The target was a DUF6970 domain-containing protein from Dokdonella sp.

Target sequence: MKPAMTLATLFAAILAGPSACATNRPMQAEWVAQMIARFEAEPVANPPRRILRYRYRDQFVYYVPPSCCDQPSTLYDAKGKVLCAPDGGLTGRGDGRCTDFREKRSNESLVWSDVRKR

Starting nanobody, numbered sequentially along its chain: QVQLVESGGGSVQAGGSLRLSCAASGQIDDDFVFGWFRQAPGKEREGVAALNESLGLTYYADSVKGRFTVSLDNAKNTVYLQMNSLKPEDTALYYCAAVRSLGGLSLYEGRFDYWGQGTQVTVSA

All structures were computer-generated, and every effect on binding was predicted from them rather than measured.

## Variant 1: L107S

The model suggested that L107S, in the binder's CDR3, hindered recognition of the target. L107 had shared a backbone hydrogen bond with target L110, whereas the serine variant could not be placed reliably. Serine offers the same backbone groups, so leucine's side chain may have helped hold the loop in position.

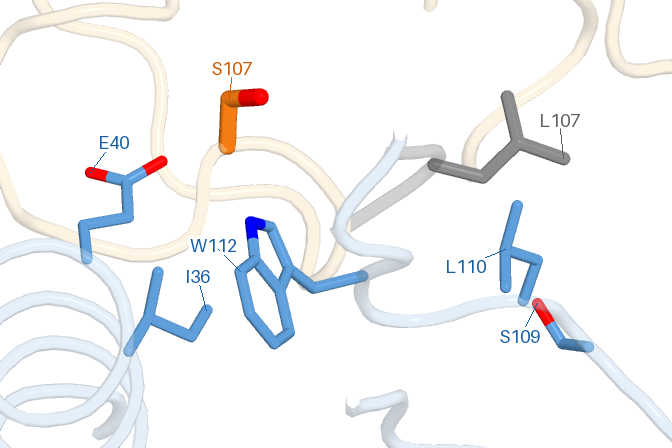
L107S laid onto the earlier pose near target L110 and W112, with the old side chain gray, the new one orange and target residues blue. Only one of the repeated predictions is pictured each time, with dashes for its possible hydrogen bonds; the discussion ignores those that don't recur across predictions.

## Variant 2: Y59S

Y59S, in CDR2, brought a decline in predicted affinity from the running best, still the starting nanobody. Y59 had rested against target L110, and no dependable binding arrangement emerged without it. Serine was probably too short and polar to replace an aromatic ring against leucine.

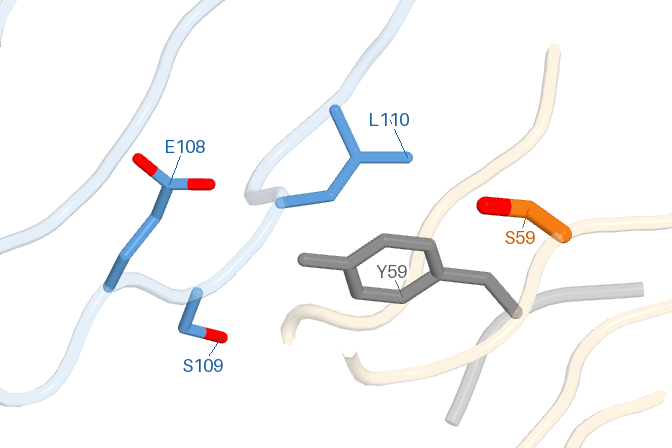
Y59S beside target E108, S109 and L110.

## Variant 3: D31N and S101A

Per the model, D31N in CDR1 together with S101A in CDR3 probably lowered affinity. D31 had made no consistent target contact, while S101 had hydrogen-bonded to target E40. The new interface was uncertain. Losing the serine hydroxyl was a plausible cause, but neither change was tested alone.

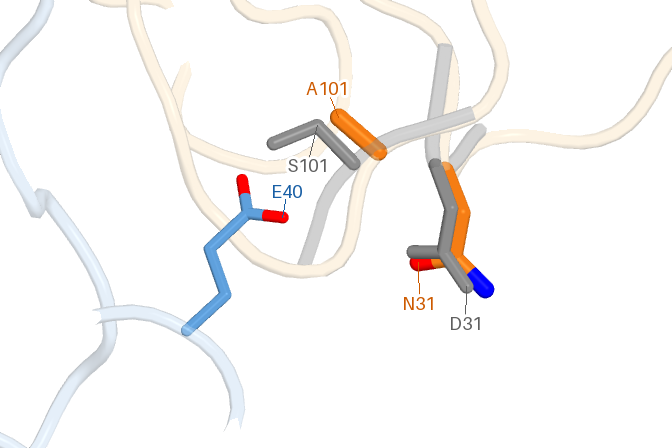
S101A and D31N, shown with target E40.

## Variant 4: Y108H

Once Y108H was made in CDR3, the predicted interaction was undermined. Y108 had lain against target V32 and V111 and hydrogen-bonded to the backbone of target A29. The variant had no trustworthy placement. Histidine, being smaller and more polar, probably could not reproduce that combination of reach and hydrophobic packing.

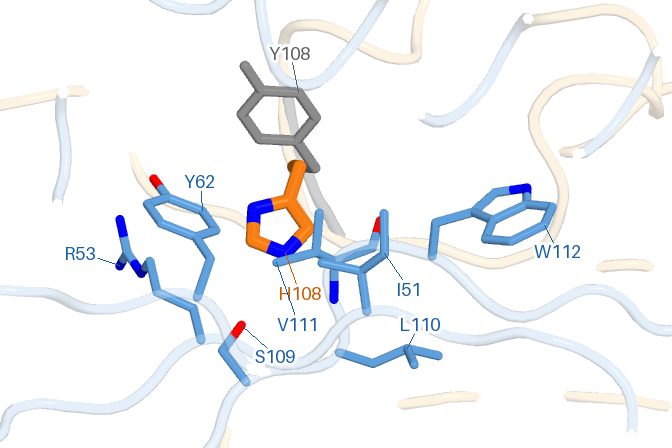
Y108H laid onto the earlier pose, with target residues including R53, V111 and W112.

## Variant 5: G110M

The model suggested that G110M, in CDR3, impaired recognition. G110 had only grazed target P26 and A29, and the methionine variant's position was unclear. A long side chain may have crowded this spot, or the loop may have needed glycine's flexibility.

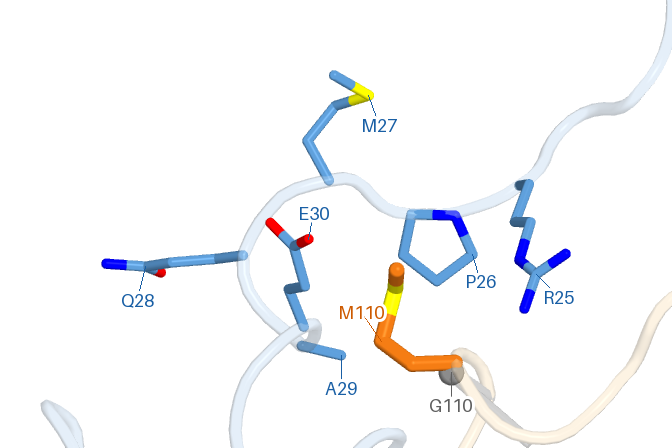
G110M laid onto the earlier pose beside target R25 through E30.

## Variant 6: S101N

With S101N in CDR3, predicted affinity fell below that of the running best. Serine had hydrogen-bonded to target E40, but no reliable contacts could be assigned to asparagine. An amide can also donate hydrogen bonds, so serine's particular size and geometry may have mattered in this design.

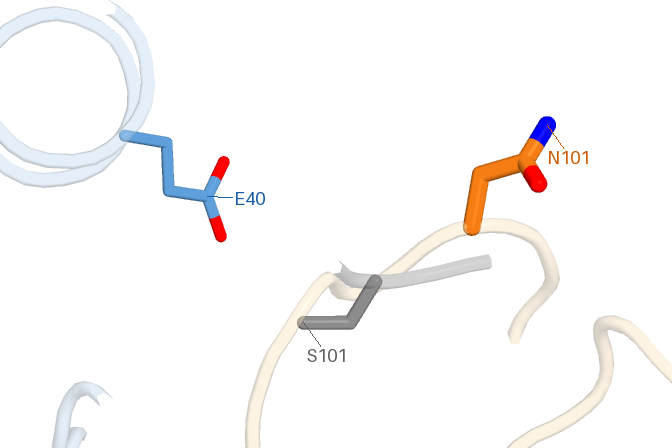
S101N near target E40.

## Variant 7: F112I

According to the model, F112I in CDR3 probably reduced affinity. Binder F112 had no persistent contact with the target, and the variant's binding mode was unresolved. The contacts did not explain the loss, although the ring might have supported the loop from within the nanobody.

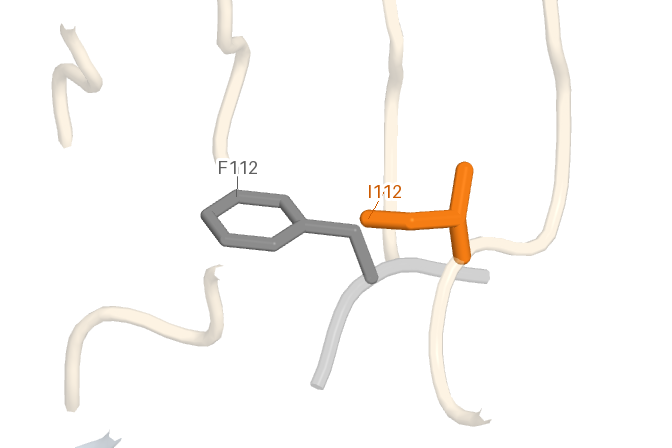
F112I, with no target residue close enough to be drawn.

## Variant 8: L102K

Once L102K was made in CDR3, the predicted interaction was strengthened. L102 had brushed target E40, while K102 made no consistent contact, so no direct bond explained the gain. Lysine may have suited a position near solvent and an acidic residue better than leucine did. L102K was carried forward into the running best.

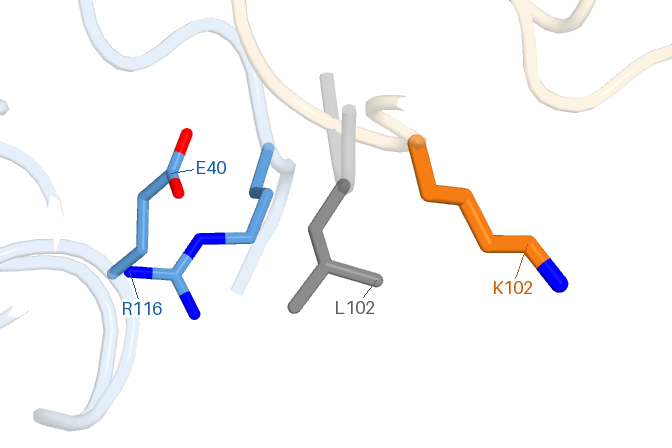
L102K with target E40 and R116.

## Variant 9: L107W

The model suggested that L107W, in CDR3, severely hindered recognition. L107 had made its backbone hydrogen bond with target L110, but the tryptophan variant found no convincing fit. Since small, polar serine had also lost ground, this position seemed to prefer a medium-sized aliphatic side chain.

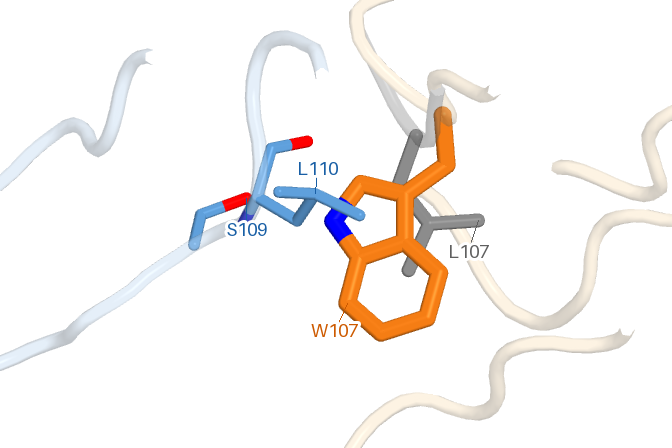
L107W laid onto the earlier pose near target S109 and L110.

## Variant 10: E109D and G110S

E109D and G110S, both in CDR3, brought a steep decline in predicted affinity from the running best. Both original residues had only skimmed target R25, and the variant could not be positioned with confidence. Together with G110M, this hinted at a need for glycine, although shortening the acidic side chain could also have been responsible.

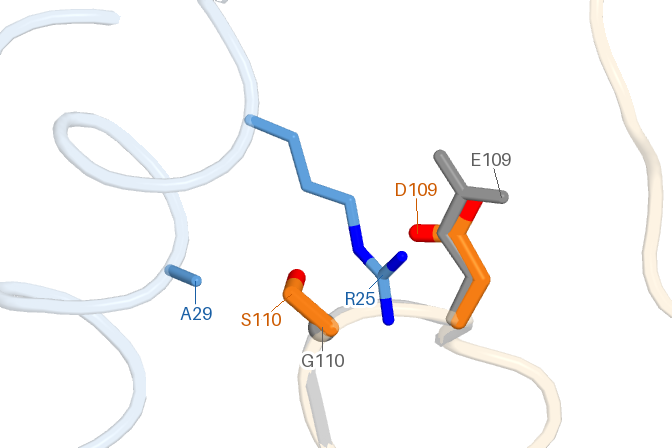
E109D and G110S laid onto the earlier pose near target R25 and A29.

## Variant 11: L55I

Per the model, L55I in CDR2 probably left affinity about the same. Leucine and isoleucine both sat against target V115, consistent with their similar size and hydrophobicity. The change was not kept.

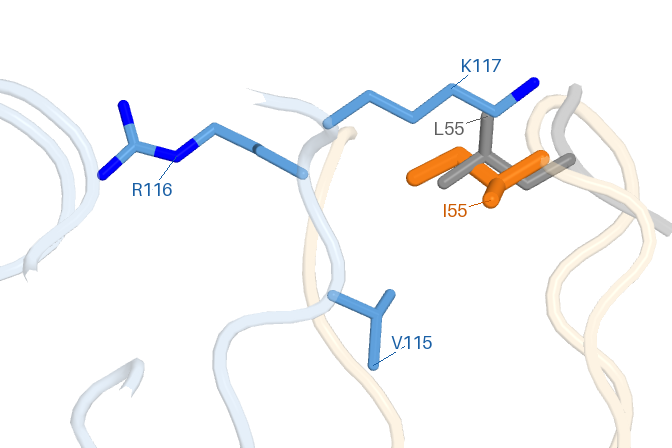
L55I beside target V115, R116 and K117.

## Variant 12: L105I and R111Y

Once L105I and R111Y were made in CDR3, the predicted interaction was greatly strengthened. I105 retained leucine's backbone hydrogen bond with target S113 and its packing against target V115. R111 had leaned on target I36 and formed a salt bridge with target E40. Y111 kept the I36 contact, hydrogen-bonded to E40 and added packing against target W112.

Tyrosine plausibly suited this mixed patch by offering a ring to the nonpolar residues and a hydroxyl to the carboxylate. The new contacts arose at binder position 111, but the gain could be credited only to the pair. Both changes joined L102K in the running best.

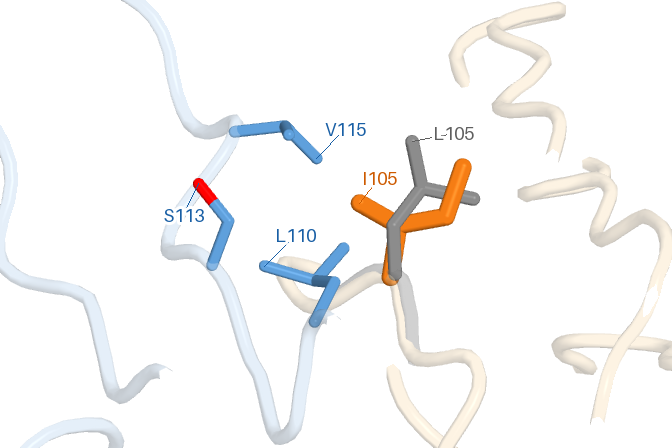
L105I with target L110, S113 and V115.

## Variant 13: S106D

The model suggested that S106D, in CDR3, sharply hindered recognition. S106 had hydrogen-bonded to the backbone of target V111, in a strand, while the variant lacked a credible docking position. Aspartate normally cannot donate a side-chain hydrogen bond, and its charge may have been costly to bury against the strand.

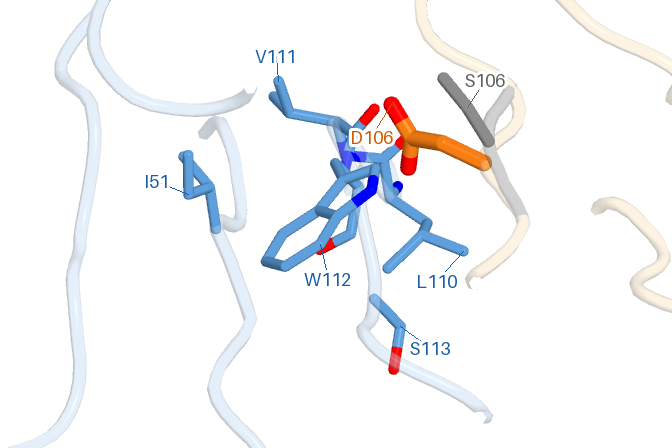
S106D laid onto the earlier pose near target I51 and L110 through S113.

## Variant 14: G103Q

G103Q, in CDR3, put predicted affinity below that of the running best. Q103 preserved glycine's backbone hydrogen bond with target V115 and added packing against target E40 and R116, but binder S101 lost its hydrogen bond to E40. Glutamine may have crowded or strained the loop enough to outweigh the added contacts.

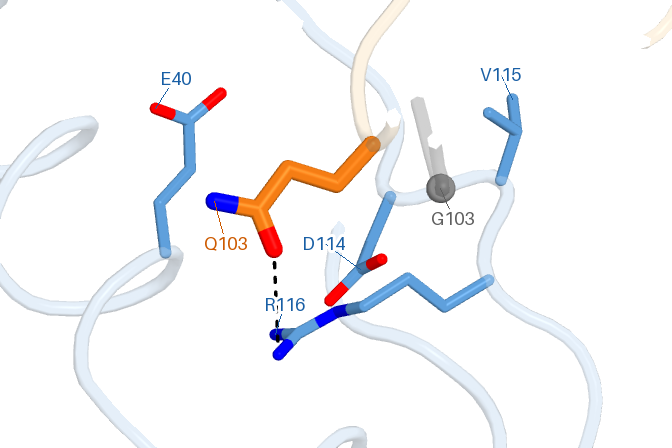
G103Q among target E40, D114, V115 and R116.

## Variant 15: G104T and S106W

According to the model, G104T with S106W in CDR3 probably lowered affinity by a wide margin. G104 had lightly contacted target E40, W112, S113 and V115, and S106 had bonded to the backbone of target V111. No well-defined complex emerged for the variant. The added bulk may have held the loop off the strand, though the two effects could not be separated.

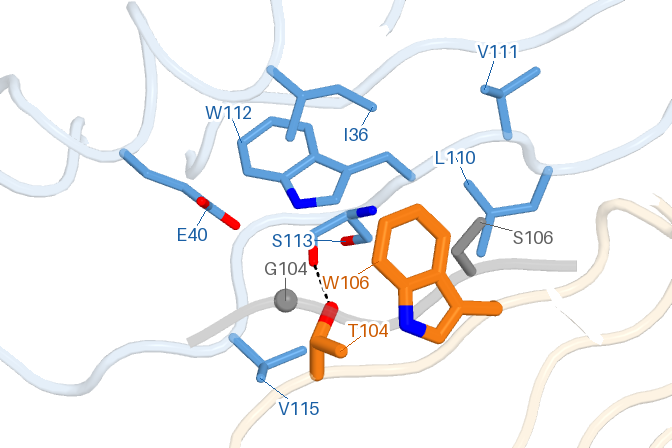
S106W and G104T with target residues including E40, V111, W112 and S113.

## Variant 16: L55S

Once L55S was made in CDR2, the predicted interaction grew stronger. L55 had packed against target V115, which S55 hardly reached, and the nanobody shifted on the target. Binder K102 now lay against target E40, binder S101 lost its hydrogen bond to E40, and binder D62 approached the like-charged target E108.

These mixed contacts did not clearly explain the gain. Since isoleucine had been neutral, a smaller, polar residue may have allowed a better overall fit. L55S was kept.

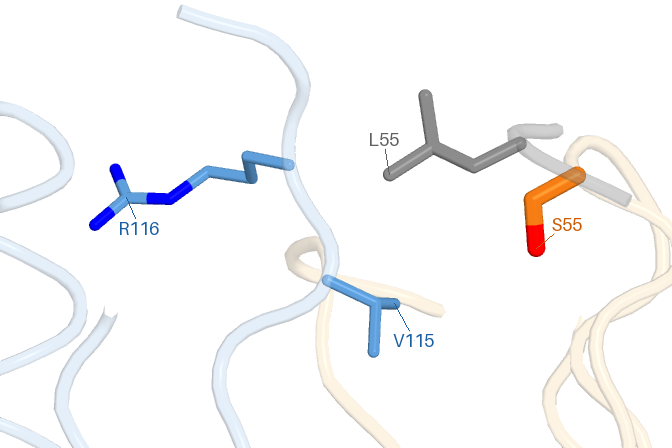
L55S beside target V115 and R116.

## The resulting design

The overall best carried L55S, L102K, L105I and R111Y. It had a confidently modelled interface and was predicted to bind far better than the starting nanobody.

Final sequence: QVQLVESGGGSVQAGGSLRLSCAASGQIDDDFVFGWFRQAPGKEREGVAALNESSGLTYYADSVKGRFTVSLDNAKNTVYLQMNSLKPEDTALYYCAAVRSKGGISLYEGYFDYWGQGTQVTVSA

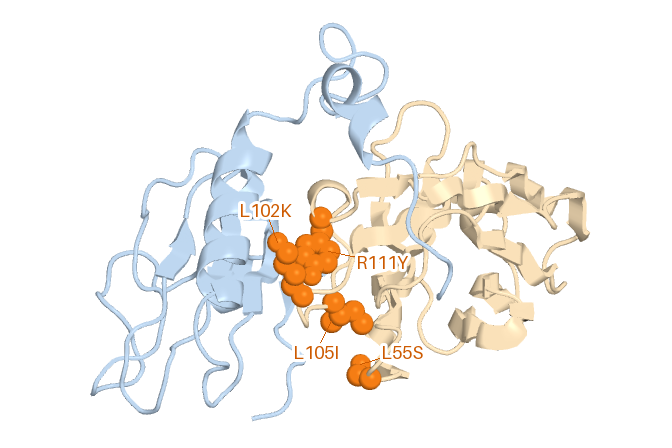
The whole final complex, with the target pale blue, the binder pale orange and side chains that differ from the start as orange spheres.

## What the predictions favored

The predictions favored a CDR3 running closely along target residues 110 to 116. Binder G103, I105 and L107 made backbone-to-backbone hydrogen bonds there, and S106 bonded to the backbone of target V111. The preferred side chains were small at binder positions 103, 104 and 106, and medium-sized and aliphatic at 105 and 107, although 104 and 105 were changed only in pairs.

Tyrosines suited the neighboring surface, with binder Y108 against target A29, V32 and V111, and binder Y111 meeting target I36, W112 and E40. In CDR2, aromatic Y59 covered target L110 and L57 rested on target V115, while position 55 did best with serine. Lysine was preferred to leucine at binder position 102, near target E40. Binder E44 and D113 formed salt bridges with target R53 and R25, respectively, but their importance went untested.

The predictions argued against bulk at binder position 103, negative charge at 106, much smaller or larger residues at 107, and smaller replacements for Y59 or Y108. They also favored leaving binder S101, G110 and F112 alone, even though none made a prominent contact in the final complex.